# Nanobody substitutions against an Arthrobacter YlxR family protein

The target is a YlxR family protein from Arthrobacter: MQQRAPEAAPPQRTCIGCRRREDQAVLLRLAVEEIGGVATVVVDPVRRRPGRGAWMHHEPECVELAVKRHAFGRAFRAKVDSSAVVDQFRAHDEAATTAGPRHTNRPT

The starting nanobody, numbered sequentially along its chain: EVQLVESGGGLVQPGRSLTLSCAASGFTSPIPWMGWYRQAPGKQRELVAAIVGSIGGEADSVKGRFTISRDNAKNSIYLQMNSLRPEDTALYYCAALSGSPTSPNLYWGQGTQVTVSS

All structures and effects here come from computational prediction, and none is measured.

## Mutant 1: A50M

Ala50, in the binder's CDR2, rests against Pro45 in a target loop. The A50M substitution is predicted to reduce affinity relative to the starting design, which remains the current lead. The mutant cannot be placed reliably on the target, so its contacts are unknown, but methionine may need more room than this spot offers.

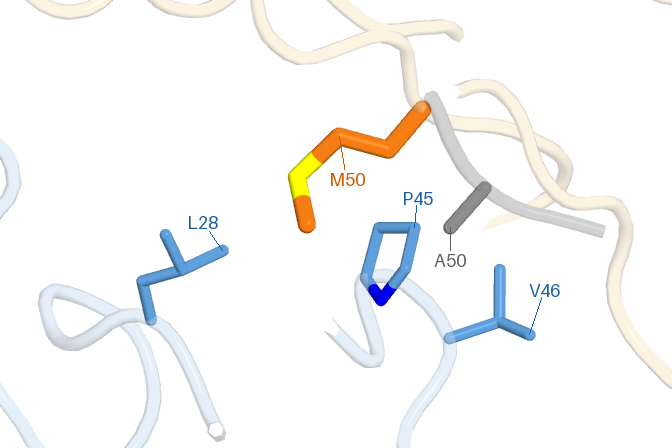
A50M beside target Leu28, Pro45 and Val46, with the old side chain gray, the new one orange and target residues blue. These views use one predicted model apiece and draw its polar contacts as dashes; the text counts only contacts that most of the models share.

## Mutant 2: P32I

Pro32 in CDR1 lies against the target's His58. Think of P32I as a downgrade to predicted binding, so proline stays. No dependable bound arrangement emerges for isoleucine. Proline restricts the backbone, and losing that restraint may unsettle CDR1.

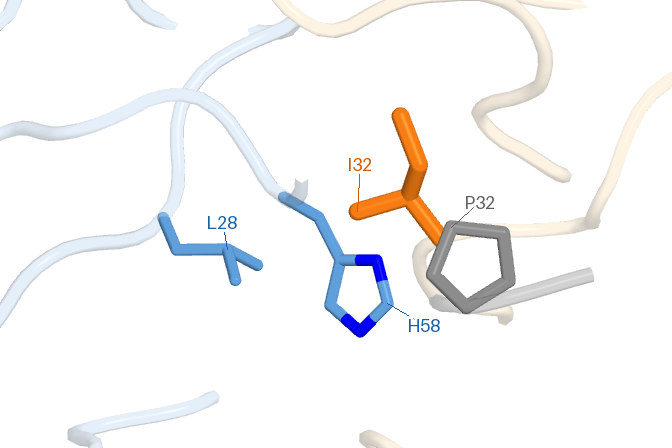
P32I overlaid on the earlier design's pose, near target Leu28 and His58.

## Mutant 3: V52W

Val52 in CDR2 touches a hydrophobic patch formed by target Leu28, Val43 and Pro45. The V52W mutant's affinity is estimated to be far higher than that of the current lead, which it replaces.

Trp52 keeps Leu28 and Val43, reaches the target's helical Gln88 and Phe89, and both contacts and hydrogen-bonds to His58. The binder also shifts: its Trp33 meets target His58 and hydrogen-bonds to the Pro45 backbone, while its Ala50 gains target Val46. The large indole probably fills space that valine leaves empty.

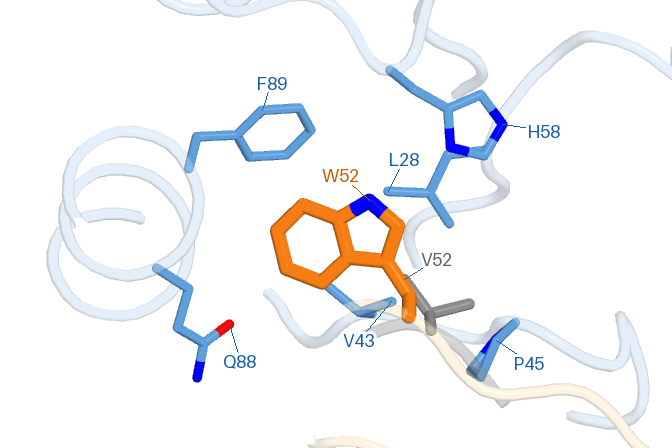
V52W among target Leu28, Val43, Pro45, His58, Gln88 and Phe89.

## Mutant 4: T102H

Thr102 in CDR3 only grazes the target's Arg20. The T102H substitution is predicted to be neutral for affinity and is not kept. Histidine finds no consistent partner, suggesting that this side chain contributes little to the interface.

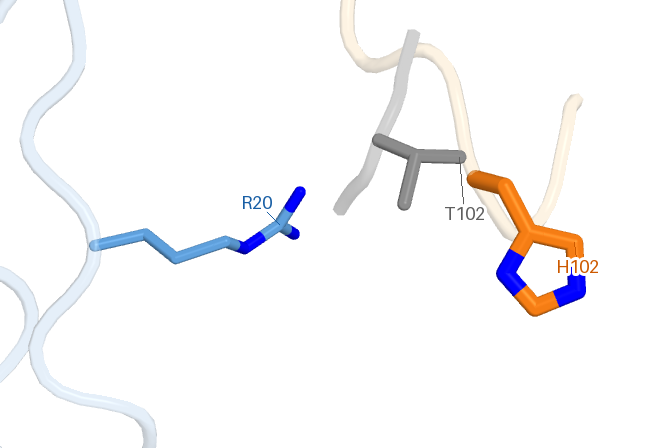
T102H near target Arg20.

## Mutant 5: P101R

Pro101 in CDR3 leans on target Glu59 and has a backbone hydrogen bond with target His57. Think of P101R as an upgrade to modelled binding, making V52W/P101R the current lead.

Arg101 lies against target His57 and Glu59, with a backbone hydrogen bond to Glu59 and a salt bridge to Glu61, although it also approaches the like-charged Arg20. The binder repositions, bringing its Trp33 against target Pro45. The gain could reflect a longer side chain or a freer backbone, so the salt bridge need not be the cause.

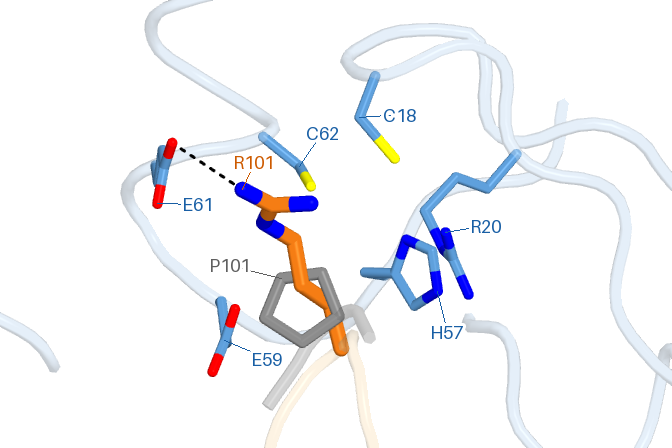
P101R with target Arg20, His57, Glu59 and Glu61.

## Mutant 6: S100N

Ser100 in CDR3 makes only glancing contact with target Glu59. The S100N mutant's affinity is estimated to be close to that of the current lead, which stands. Asparagine is just as loosely engaged with Glu59, so exchanging these small polar groups seems to add nothing.

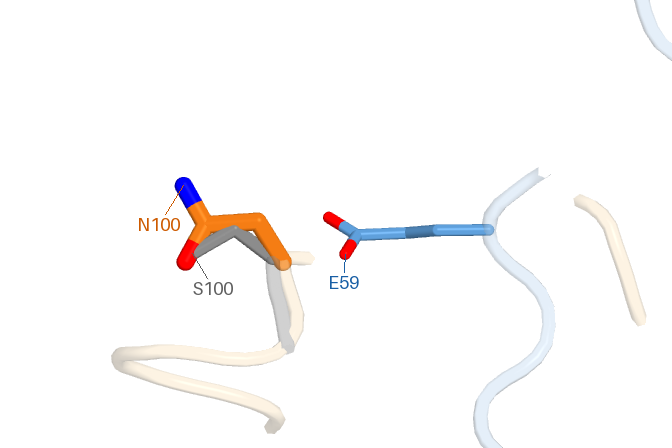
S100N near target Glu59, with the old binder overlaid on the new pose.

## Mutant 7: G57V

The binder's Gly57, in CDR2, skims target Pro45 and Val46. The G57V substitution sharply reduces predicted affinity and is dropped. There is no trustworthy complex from which to read contacts. A branched side chain may crowd the target loop, or CDR2 may need a backbone shape that glycine adopts more easily.

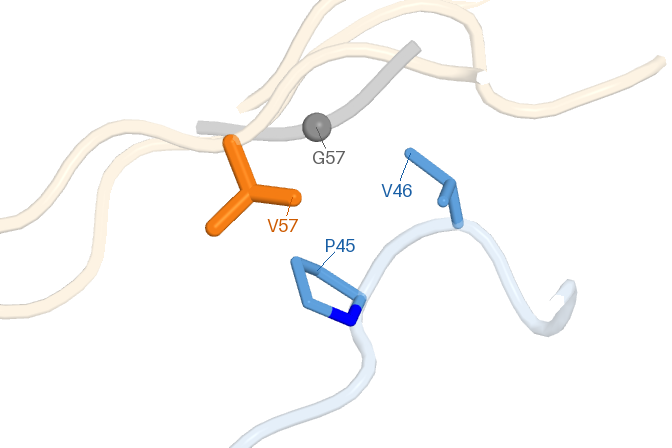
G57V beside target Pro45 and Val46.

## Mutant 8: G99R

Gly99 in CDR3 scarcely reaches target Glu59. Think of G99R as neutral for predicted binding, so glycine stays.

Arg99 forms salt bridges with target Glu59 and Asp93 and touches Pro60. Binder Ser100 gains a backbone hydrogen bond to Glu59, while binder Trp33 loses its packing against target Pro45. That loss, along with the cost of desolvating and ordering arginine, may cancel the benefit of the charge pairs.

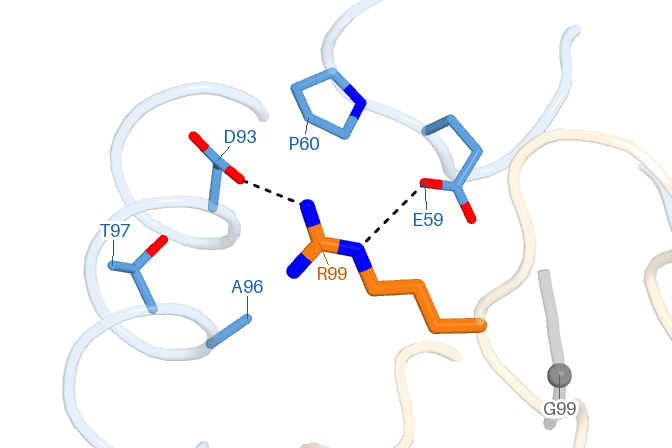
G99R with target Glu59, Pro60 and Asp93.

## Mutant 9: W52N

In the current lead, Trp52 spans target Leu28, Val43, Gln88, Phe89 and His92 and hydrogen-bonds to His58. The W52N mutant's affinity is estimated to be far lower, so tryptophan is retained.

Asn52 still touches Leu28 and Val43 and makes a backbone hydrogen bond to Gln88. Binder Pro32 gains target His92, but binder Trp33, Ala50 and Ile55 lose packing against target Pro45, Val46 and Val43, respectively. The indole appears to seat its neighbors as well as cover the patch.

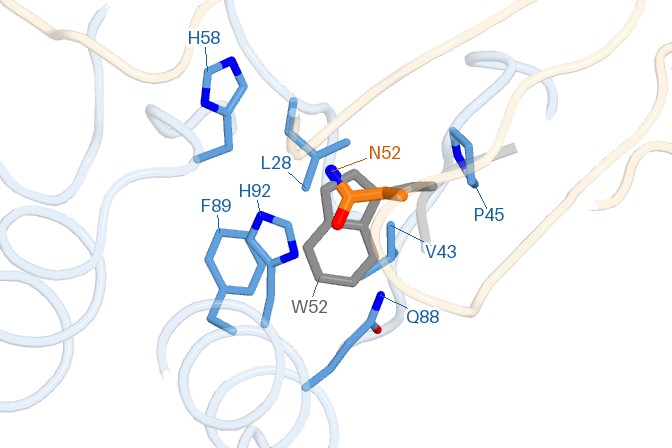
W52N among target Leu28, Val43, His58, Gln88, Phe89 and His92.

## Mutant 10: W33Y

Trp33 in CDR1 contacts target Pro45 and His58 and hydrogen-bonds to the Pro45 backbone. The W33Y substitution is neutral with respect to computed affinity and is not adopted.

Tyr33 preserves the hydrogen bond and sits against target Leu28 and Pro45, though binder Ala50 loses target Val46. Either aromatic residue can apparently do the job, perhaps because both carry a hydrogen-bond donor.

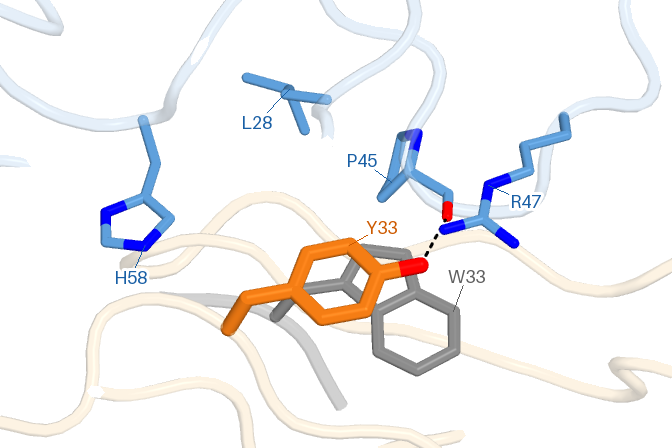
W33Y beside target Leu28, Pro45 and His58.

## Mutant 11: G53N

Gly53 in CDR2 just brushes His92 on a target helix. Think of G53N as making no real difference to predicted binding, leaving the current lead in place. Asn53 touches His92 and hydrogen-bonds to it, but binder Trp52 loses its own His92 contact, so the result may be an even trade.

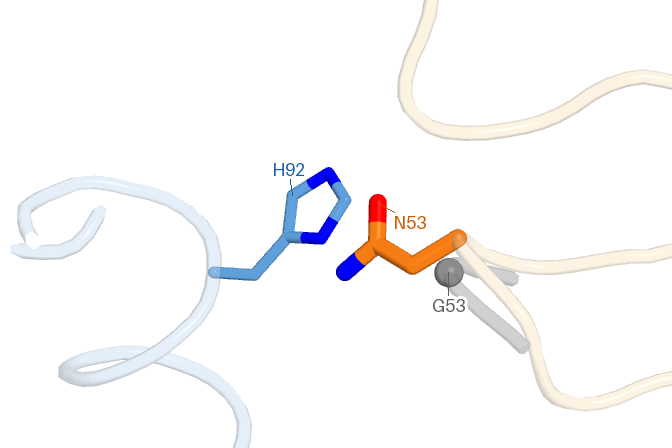
G53N next to target His92.

## Mutant 12: A50D

Binder Ala50 now nestles against both Pro45 and Val46 of the target. The A50D mutant's affinity is estimated to be far below that of the current lead, and it is discarded. Its placement is too uncertain to assign contacts, but burying a carboxylate against nonpolar residues is probably costly. Taken with A50M, this suggests a preference for a small, nonpolar side chain.

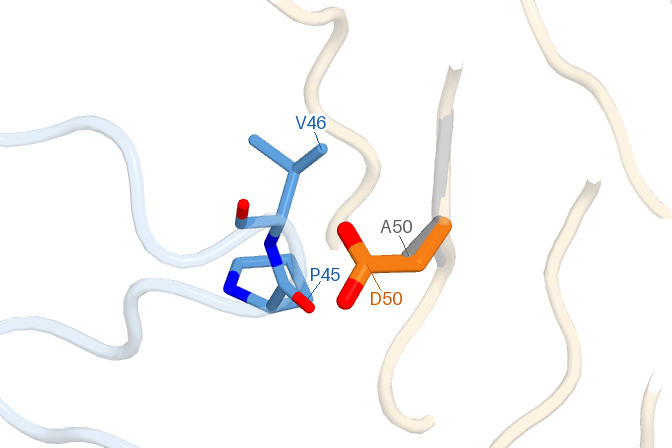
A50D overlaid on the earlier design's pose, beside target Pro45 and Val46.

## Mutant 13: G53Y

Binder Gly53 still has only marginal contact with target His92. The G53Y substitution enhances predicted affinity, and the current lead becomes V52W/G53Y/P101R.

Tyr53 settles against His92. In addition, binder Trp52 picks up target Pro45, and binder Arg101 gains a backbone hydrogen bond to target Arg20. Unlike asparagine, the ring engages His92 without taking that contact from Trp52, which may explain the difference.

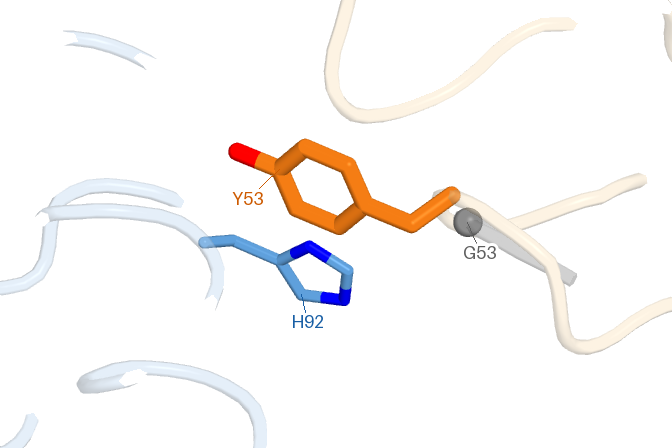
G53Y next to target His92.

## Mutant 14: L97V

Leu97 in CDR3 presses on the target's helical Val26 and on its His58. Think of L97V as an upgrade to expected binding, and it joins the current lead.

Val97 touches the same residues, while binder Arg101 adds packing against target Glu61. The contacts say little about why this helps, though a shorter side chain might let CDR3 fit more snugly.

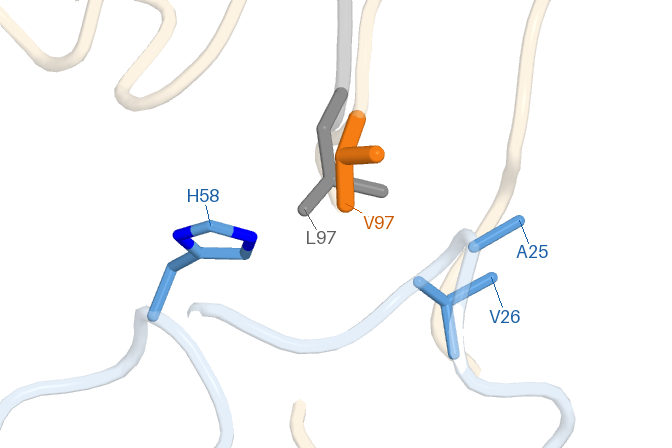
L97V with target Ala25, Val26 and His58.

## Mutant 15: R101I

Binder Arg101 now lies along target Cys18, His57, Glu59, Glu61 and Cys62, with backbone hydrogen bonds to Arg20, His57 and Glu59 and a salt bridge to Glu61. The R101I mutant's affinity is estimated to be similar to that of the current lead, which keeps arginine.

Ile101 covers the same surface without those polar interactions. This suggests that packing matters more here than charge.

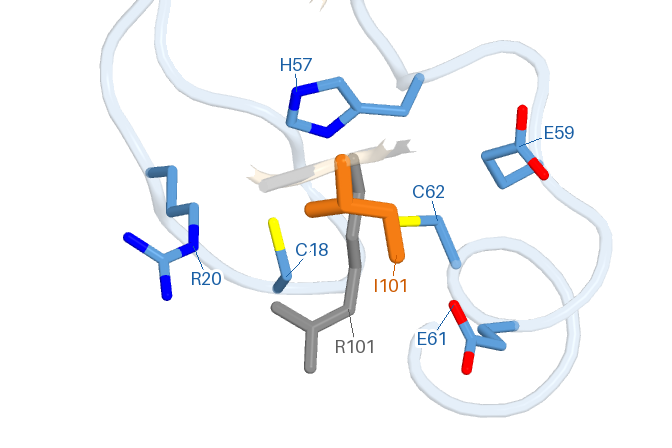
R101I among target Cys18, Arg20, His57, Glu59, Glu61 and Cys62.

## Mutant 16: P104S

Pro104 in CDR3 sits against target Val26. The P104S substitution leaves predicted affinity about the same and is not carried forward. Serine maintains the Val26 contact, so the proline ring seems dispensable here.

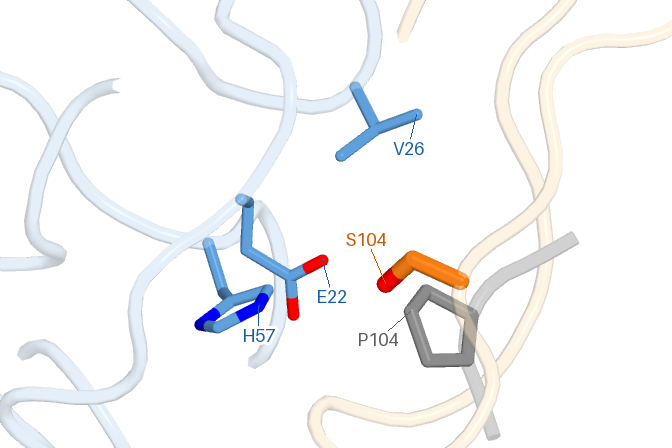
P104S near target Glu22, Val26 and His57.

## Mutant 17: R101Y

Binder Arg101 covers target Cys18, His57, Glu59, Glu61 and Cys62, with its backbone hydrogen bonds and Glu61 salt bridge intact. Think of R101Y as neutral for modelled binding, so the current lead is unchanged.

Tyr101 retains that packing and the backbone hydrogen bond to target His57. Binder Thr102 gains a backbone hydrogen bond to target Arg20, while framework Lys63 loses its packing against target Arg48. Again, covering this surface appears to be enough.

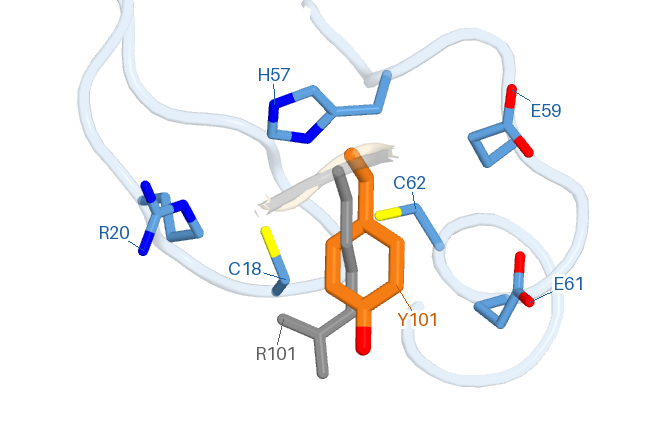
R101Y among target Cys18, Arg20, His57, Glu59, Glu61 and Cys62.

## Mutant 18: W52V

Binder Trp52 contacts target Leu28, Val43, Pro45, Gln88, Phe89 and His92 and hydrogen-bonds to His58. The W52V mutant, which restores the starting residue, has an estimated affinity far lower than that of the current lead, so tryptophan stays.

Valine reaches only Leu28, Val43 and Pro45. Binder Trp33, Leu47 and Ala50 also lose packing against target Pro45, Arg47 and Val46, respectively. The other retained substitutions apparently cannot make up for the missing indole.

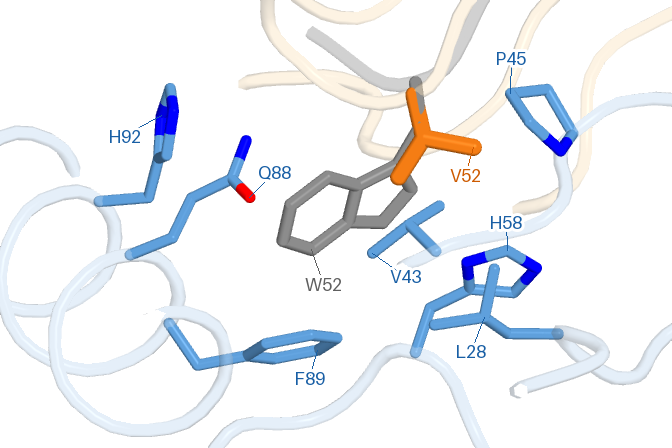
W52V among target Leu28, Val43, Pro45, His58, Gln88, Phe89 and His92.

## Mutant 19: G57H

Binder Gly57 sits at the edge of contact with target Pro45 and Val46. The G57H substitution is predicted to reduce affinity and is rejected.

The histidine does lie against both residues, but framework Asp60 loses its salt bridge to target Arg48. Framework Lys63 also parts from Arg48, ending both a contact and a like-charge pairing. As with valine, added bulk or reduced backbone freedom may disturb how this side of the binder sits.

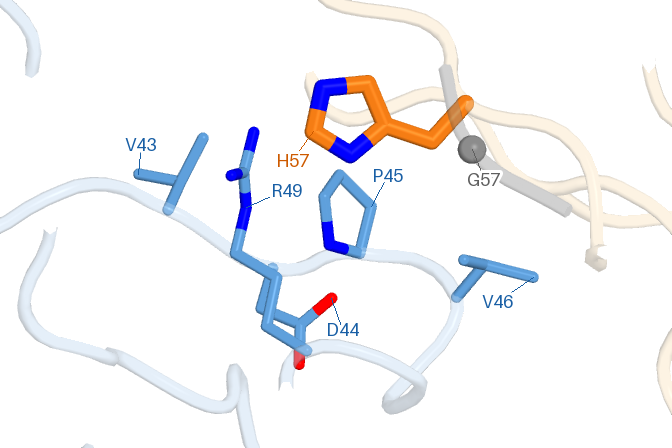
G57H beside target Val43, Asp44, Pro45, Val46 and Arg49.

## What this target wants from a binder

The best design overall is V52W/G53Y/L97V/P101R, with a confidently modelled interface and predicted binding far better than that of the starting design.

Its sequence is: EVQLVESGGGLVQPGRSLTLSCAASGFTSPIPWMGWYRQAPGKQRELVAAIWYSIGGEADSVKGRFTISRDNAKNSIYLQMNSLRPEDTALYYCAAVSGSRTSPNLYWGQGTQVTVSS

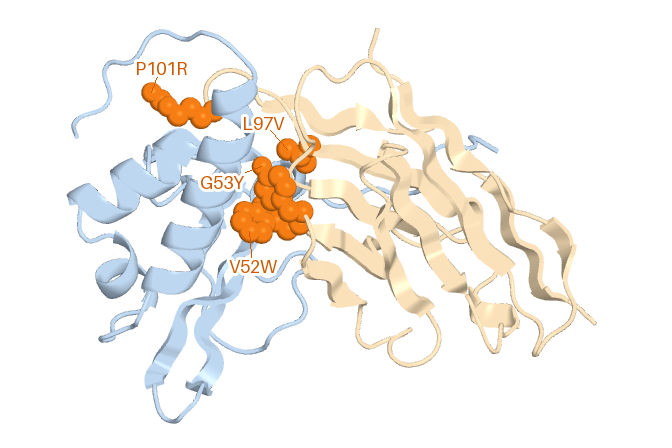
The whole final complex, with the target pale blue, the binder pale orange and side chains that differ from the start as orange spheres.

Above all, the predictions favor tryptophan at binder position 52, bridging from target Leu28, Val43 and Pro45 to the helix bearing Gln88, Phe89 and His92, with a hydrogen bond to His58. They also favor binder Tyr53 against target His92, and a compact Val97 against target Val26 and His58.

At binder position 101, they favor a sizable side chain that covers target Cys18, His57, Glu59, Glu61 and Cys62, with arginine, isoleucine and tyrosine serving about equally. Binder position 33 accepts tryptophan or tyrosine, each hydrogen-bonding to the target's Pro45 backbone. The substitutions tried at binder positions 99, 100, 102 and 104 make little predicted difference, even when they add salt bridges.

The predictions argue against shrinking binder Trp52 or exchanging Pro32 for isoleucine. They also disfavor bulk or charge where the binder meets target Pro45 and Val46, and prefer the small Ala50 and Gly57 there.